# Nanobody design against ORF066

A tryptophan on a helix of ORF066 marks the site discussed here, a partly hydrophobic helical face beside a set of strands. The binder was a 124-residue nanobody (VHH). All structures and effects on binding were computed, not measured.

Target sequence: MTPEQTNALTLIYYYLRQEAADDYETYEHATIKKDGNVEMIEISREQHLEEAMKWAVQEIEKQFKLVPEPNKPTIERN

Starting nanobody: QVQLVESGGGLVQPGGSLRLSCAASGFTGGIVSMAWFRQAPGKEREGVSWLDSIDGTTTYVDSVKDRFTISRHNANNTVYLQMNMLKPEDTAIYYCAAGGFYGSSDGLFALSYWGQGTQVTVSS

Structure prediction before any mutation:
Amino acid sequence: MTPEQTNALTLIYYYLRQEAADDYETYEHATIKKDGNVEMIEISREQHLEEAMKWAVQEIEKQFKLVPEPNKPTIERN
Amino acid sequence: QVQLVESGGGLVQPGGSLRLSCAASGFTGGIVSMAWFRQAPGKEREGVSWLDSIDGTTTYVDSVKDRFTISRHNANNTVYLQMNMLKPEDTAIYYCAAGGFYGSSDGLFALSYWGQGTQVTVSS
């Protein structure tokens, strides 16, 4: 495992460990558009954790190249 | 308890430079994104620059590109914003924010922590 891969796993691990231990009910997320405009939204802990897990999977896949050339992240939530 | 403290703001003439610092304290790990925002009087808060701590990717809004540089000191929780060629339009309170992930959706940040802000004033 390269030093870069080790660093990425370490940061992901500590972040997820912190999130699992937190007890906040709601979270603030920001969407920053290319022109700098910011939209602040408040989401539930359930939605926050779901996005955190998606992010962690995507970062692991990127760092370890577990899928050849990702075409789309998960973008549909019906 | 995680706290973010900005410093380095001040009064500067147009064309001048400032370096802002954001020190995170109380960190136990897990901060994977850091960002700078600004808010001018009577305007909405806007993003300025952000850094992905995993791969070191830096991003800038168009209005500051080539003038501002975000960086992080190795193996610590301090982020810098080097601001060059400052203009009166850059006058604002500058905020540091830190969070977990840089979202799985376009431009989504999980912003868990915000600093108090530091004033930057650019006047002739």

Numbering is sequential along each chain and follows no antibody scheme. In the starting model, the target's tryptophan, W55, met all three binder loops: V32 of CDR1, I54 of CDR2 and F101 of CDR3. Further along CDR3, binder G107 and F109 made backbone hydrogen bonds with target strand residues I32 and A30. Binder F37 and W50 packed against target I32.

Every edit below is to the binder. Each candidate was built from and compared with the incumbent, the best design up to that point.

## S53R/Y113L

S53R/Y113L underperformed the starting design in silico. Binder S53 in CDR2 had only grazed target N7 and L11, and binder Y113 in CDR3 had grazed target Q18. The candidate could not be placed confidently on the target. A long, charged arginine may sit poorly beside a leucine, but the two edits could not be separated.

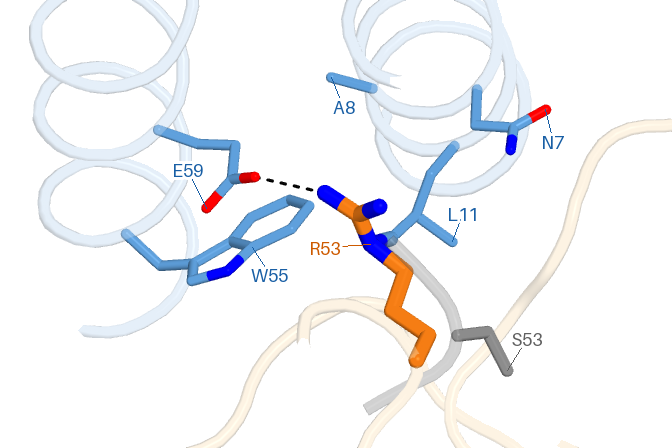
S53R near target N7, A8, L11, W55 and E59, with the old side chain gray, the new one orange and target residues blue. The close-ups each come from a single predicted structure, whose polar contacts are dashed; the discussion ignores those that don't recur across predictions.

## T28A/F109L

T28A/F109L made no appreciable difference in silico. In CDR1, alanine gave up threonine's faint contact with target Y14 and Q18. In CDR3, leucine kept both the backbone hydrogen bond to target A30 and the packing against target I32. The starting design remained the incumbent.

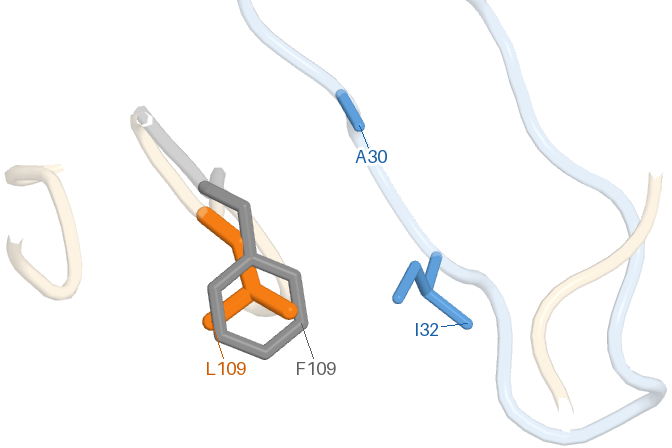
F109L beside target A30 and I32.

## F109L

On its own, F109L was predicted to leave the complex about as stable as before, and it was not adopted. The contacts with target A30 and I32 persisted, while binder T28 gained a hydrogen bond involving the backbone with target Q18. Position 109 apparently did not need an aromatic ring, since its hydrogen bond uses main-chain atoms and leucine also offers a hydrophobic surface.

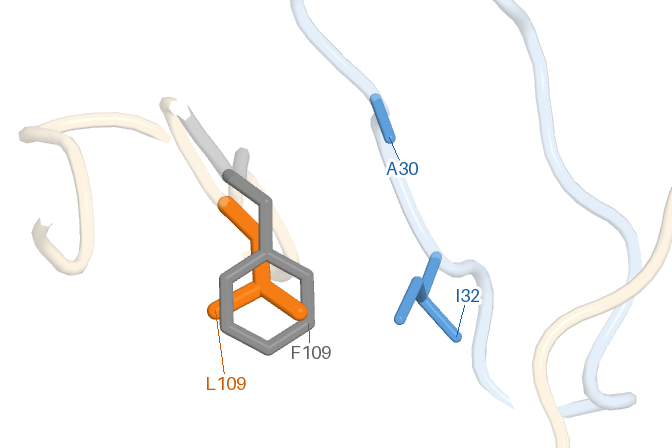
The single edit F109L with target A30 and I32.

## T28I/G29P

No real change in affinity was expected from T28I/G29P. Both CDR1 positions had lain at the rim, brushing target Y14 and Q18. Isoleucine found no lasting contact, whereas proline settled against Y14. Proline often packs well on aromatic rings, but the pair brought no net benefit and was dropped.

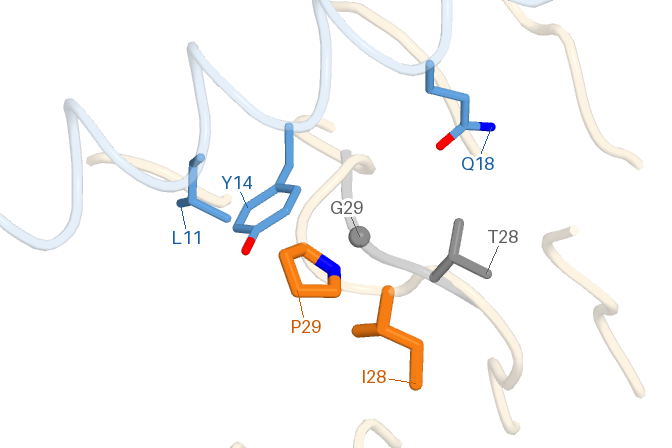
T28I and G29P near target L11, Y14 and Q18.

## G30L/F101V

G30L/F101V was predicted to destabilize the complex. Binder F101 had filled a pocket lined by target Y15, H29, H48, E51, A52 and W55, while binder G30 had skimmed target L11, Y14 and Y15. No reliable binding mode emerged. Valine is probably too short to span that pocket, though replacing a flexible CDR1 glycine could also have contributed.

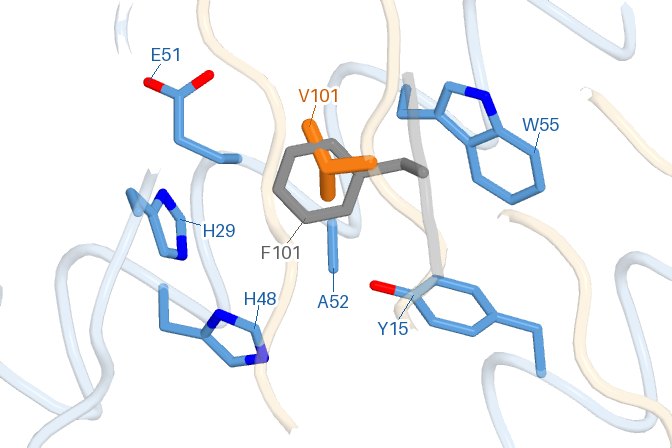
F101V among target Y15, H29, H48, E51, A52 and W55.

## I54H/F101L

I54H/F101L also fell short of the incumbent in silico, and its placement was uncertain. Binder I54 had packed against target A8, L11, W55 and E59, a largely nonpolar patch that may suit histidine less well. At 101, leucine preserved hydrophobicity but removed the flat ring from an aromatic-lined pocket. Either edit could have been responsible.

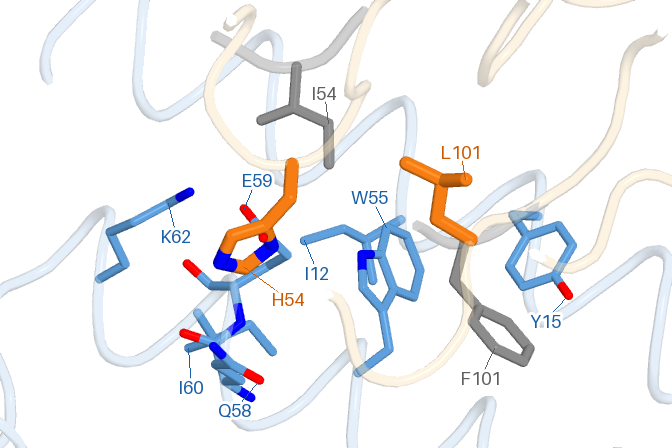
I54H and F101L, laid onto the earlier design's pose, with target I12, Y15, W55, Q58, E59, I60 and K62.

## I54V

I54V performed on a par with the incumbent in silico and was not retained. Valine still packed on target A8 and L11, but traded W55 and E59 for Q63. This CDR2 position seemed to tolerate a smaller branched side chain that stayed hydrophobic.

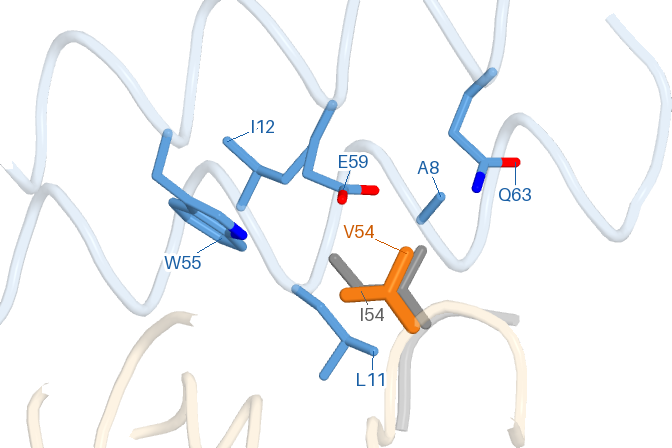
I54V with target A8, L11, I12, W55, E59 and Q63.

## F101K/Y102M

F101K/Y102M was expected to leave affinity roughly unchanged. Of phenylalanine's partners, lysine kept only target W55. Methionine, replacing a tyrosine that had just touched W55, took over packing on target H29 and E51.

Elsewhere, binder T28, G103 and Y113 gained hydrogen bonds with target Q18, Q58 and D22, respectively. Binder D55 lost its salt bridge to target K62, binder V61 left target G36, and binder D52 no longer lay close to the like-charged target E59. This rearrangement may have compensated for the missing ring. The incumbent stood.

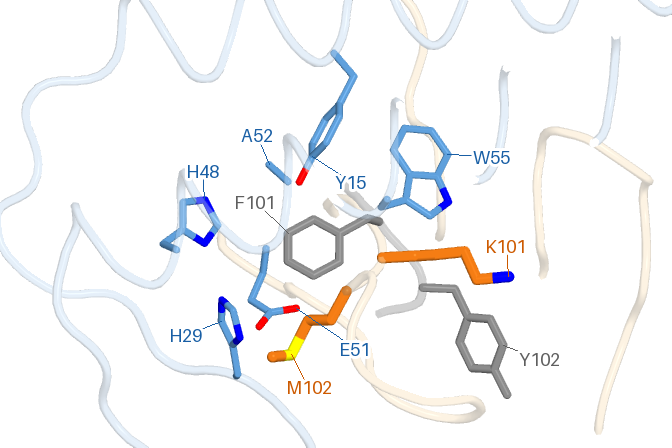
F101K and Y102M with target Y15, H29, H48, E51, A52 and W55.

## S53L/F109L

S53L/F109L was predicted to stabilize the complex and became the incumbent. Binder L53 made only light contact with target L11. Binder L109 kept the backbone bond to target A30 but no longer packed on I32, and its neighbour L108 gained packing on target T31.

Because F109L alone had been neutral, the gain pointed to S53L or to the combination. Leucine is a plausible partner for target L11, although so faint a contact explains little.

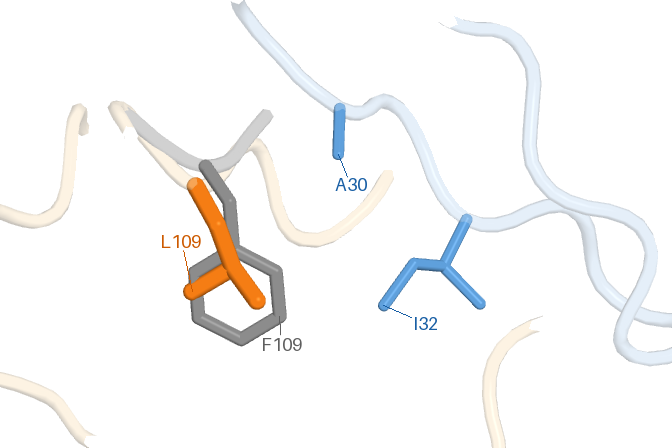
F109L, from the S53L/F109L candidate, beside target A30 and I32.

## G30Q/Y102S

With G30Q/Y102S, predicted stability hardly moved, so neither edit was kept. Glutamine brushed target Y14, Y15 and Q18 just as glycine had. Binder Y102 had packed on target H29 and E51 in this incumbent, whereas serine merely grazed W55. Binder F101 regained target H48, and binder L108 lost target T31. The tyrosine's packing therefore looked dispensable.

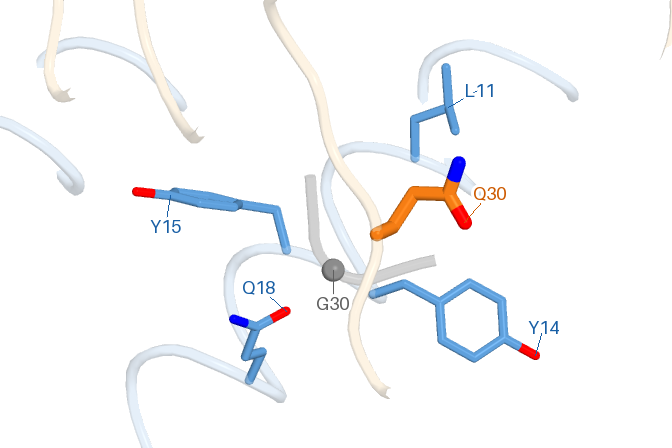
G30Q near target L11, Y14, Y15 and Q18.

## I31L/L109Y

I31L/L109Y was expected to reduce affinity. In CDR1, leucine lost isoleucine's light contact with target L11 and Y15. Tyrosine at 109 held the backbone bond to target A30 and added packing on A30 and I32, while binder F101 and L108 picked up target H48 and E51, respectively.

However, binder L111 lost its backbone hydrogen bond to target E28. Disturbed pairing along the strand may have outweighed the extra packing, though the cost could not be assigned to either edit.

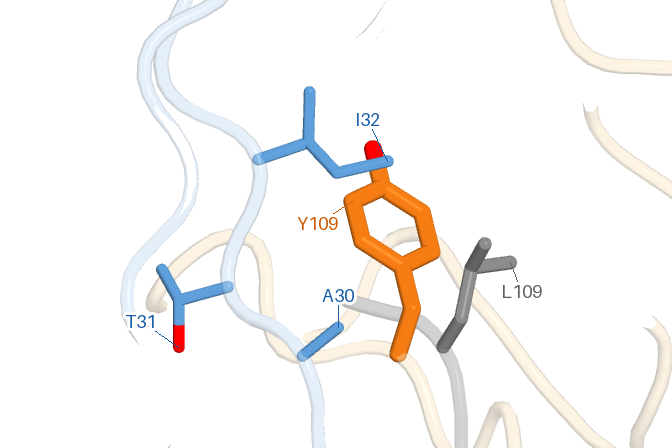
L109Y beside target A30, T31 and I32.

## Y102L

Y102L outperformed the incumbent in silico and was carried forward. Leucine gave up tyrosine's packing on target H29 and E51 and only lightly touched W55. Binder F101 gained target H48, and binder L108 lost target T31.

The same contact changes had accompanied the neutral G30Q/Y102S, so they did not account for the gain. A medium-sized hydrophobic side chain may simply have suited this part of CDR3.

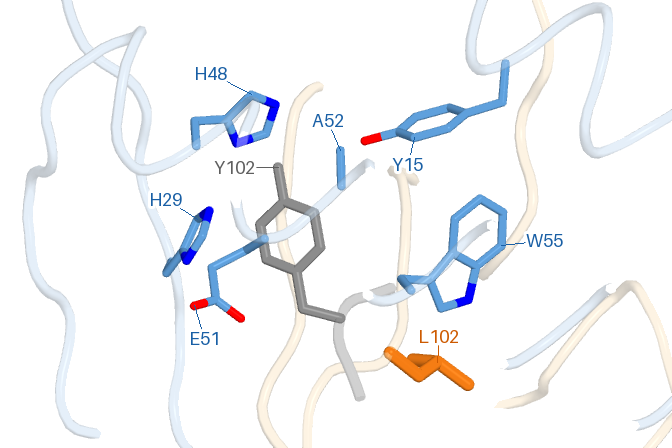
Y102L with target Y15, H29, H48, E51, A52 and W55.

## V32L/G103D

V32L/G103D was expected to enhance affinity, and it took over as the incumbent. Binder L32 packed on target L11, Y15 and W55, as valine had, and its greater size may have filled that hydrophobic patch better. Neither glycine nor aspartate at 103 made steady contact with the target, but an effect on CDR3 shape remained possible, and neither edit was tested alone. Binder A110 lost its packing on target H29.

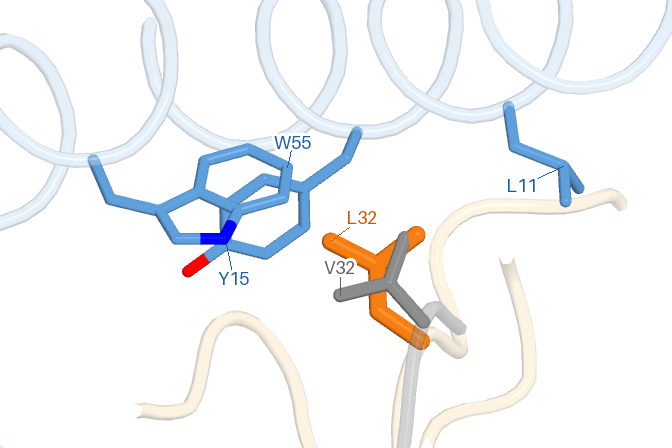
V32L against target L11, Y15 and W55.

## G29P/L109Y

G29P/L109Y was predicted to destabilize the complex strongly. Proline again packed on target Y14, where glycine had grazed Q18. Tyrosine kept the backbone bond to target A30 but lost the packing on I32 that leucine made in this incumbent. Binder D62 lost its backbone bond and packing with target K34, and binder F101 lost target H48, although binder A110 regained target H29.

G29P had earlier been part of a neutral pair, while both candidates carrying L109Y did worse. That cast suspicion on the tyrosine without isolating it.

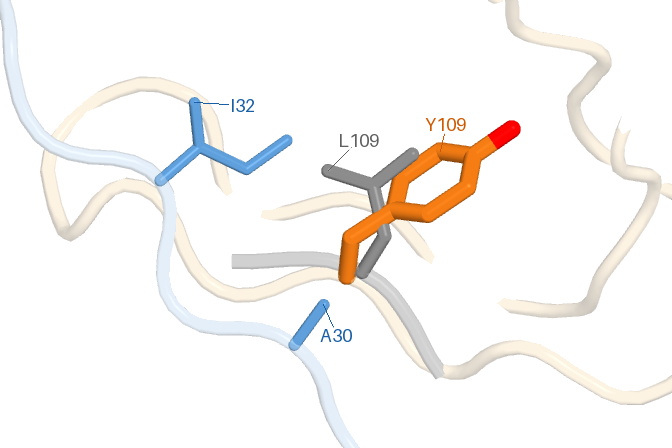
L109Y, from the G29P/L109Y candidate, with target A30 and I32.

## L32Q/L109M

A large reduction in affinity was expected for L32Q/L109M, which yielded no trustworthy pose. Binder L32 had been seated against target L11, Y15 and W55, where a polar amide would probably be costly to bury. Methionine replaced the leucine that had bonded to target A30 and packed on I32. It was the milder chemical change, but its share of the loss was unknown.

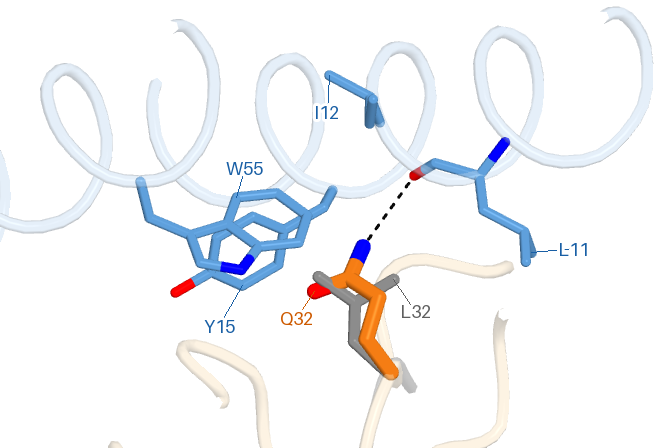
L32Q with target L11, I12, Y15 and W55.

## D55T

D55T neither stabilized nor destabilized the predicted complex to any clear degree, and the incumbent stayed. In CDR2, aspartate had formed a salt bridge with target K62 while lying close to the negatively charged target E59. Threonine only brushed E59 and Q63. Removing the charge took away an attraction and a repulsion together, which may have cancelled.

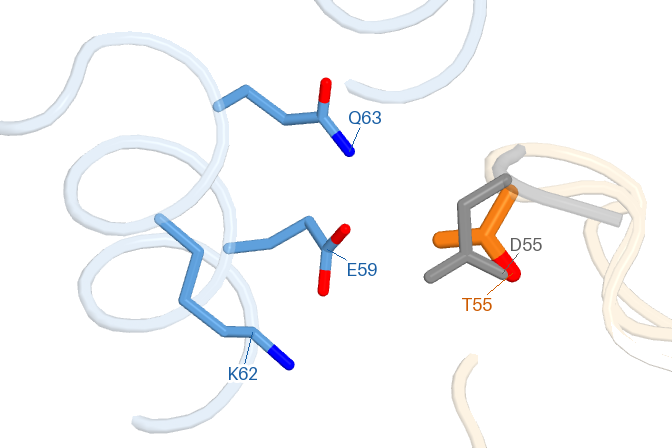
D55T near target E59, K62 and Q63.

## F101H/L102Y

F101H/L102Y underperformed by a wide margin in silico. Histidine still packed on target E51, A52 and W55 but lost Y15, H29 and H48. The restored tyrosine, like leucine, only grazed W55. Binder G30 gained a backbone bond to target Y14 and binder A110 packed on target H29, while binder E46 lost target G36.

The smaller, more polar ring seemed to fill the pocket incompletely. The candidate also reversed the favorable Y102L, so histidine may not have caused the whole loss.

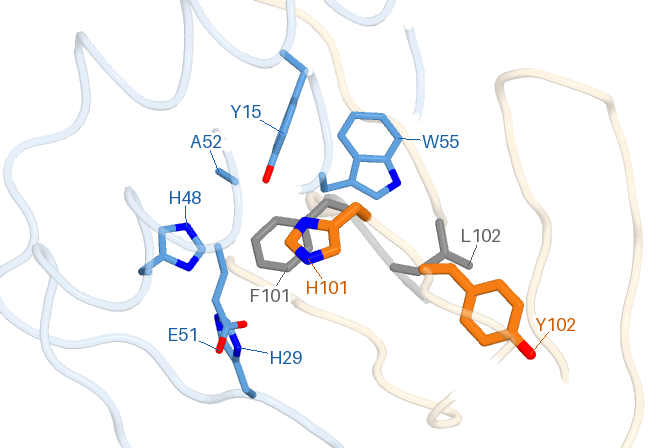
F101H and L102Y with target Y15, H29, H48, E51, A52 and W55.

## F101N/L102Q

F101N/L102Q was predicted to weaken the complex severely, and no dependable placement was found. Polar amides replaced both the pocket-filling phenylalanine and the leucine at the edge of target W55. The loss of hydrophobic surface at the tip of CDR3 was a likely cause, with the individual contributions unresolved.

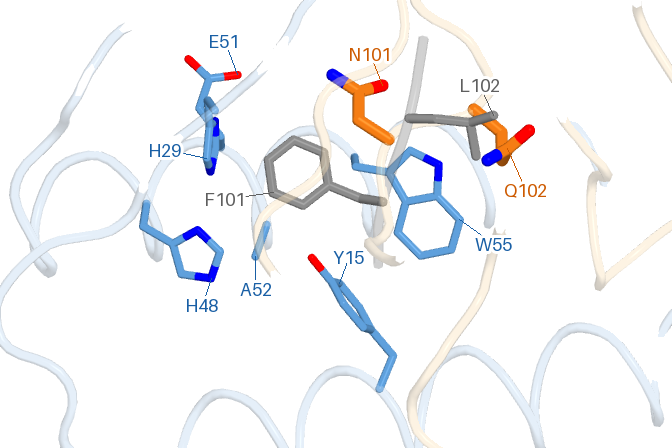
F101N and L102Q with target Y15, H29, H48, E51, A52 and W55.

## The final design

The best design overall carried V32L/S53L/Y102L/G103D/F109L. It far outperformed the starting nanobody in silico, and its interface was predicted with confidence.

Final sequence: QVQLVESGGGLVQPGGSLRLSCAASGFTGGILSMAWFRQAPGKEREGVSWLDLIDGTTTYVDSVKDRFTISRHNANNTVYLQMNMLKPEDTAIYYCAAGGFLDSSDGLLALSYWGQGTQVTVSS

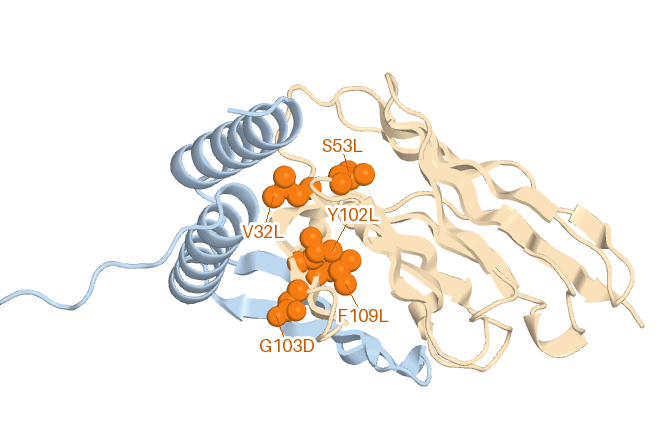
The whole final complex, with the target pale blue, the binder pale orange and side chains that differ from the start shown as orange spheres.

## What the target wants from a binder

On the helical face, the predictions favored hydrophobic side chains around target W55. The best design placed binder F101 in the pocket, L32 against target L11 and Y15, and I54 over target A8 and L11, where valine also served. Leucine was favored at binder position 102, and at 53 when paired with L109, although both made only light contact.

Along the strands, the favored model paired the backbones of binder G107, L109 and L111 with target I32, A30 and E28. Binder G47 and D62 extended that bonding to target G36 and K34, while binder F37, W50 and L109 covered target I32. Position 109 accepted leucine or phenylalanine.

The predictions argued against polar residues at binder positions 32 and 54, arginine at 53 and tyrosine at 109, although each was seen only alongside another edit. They also discouraged replacing F101: only lysine, paired with M102 in a rearranged interface, broke even. Edits at binder positions 28 to 30 showed no predicted benefit, and the salt bridge from binder D55 to target K62 appeared optional.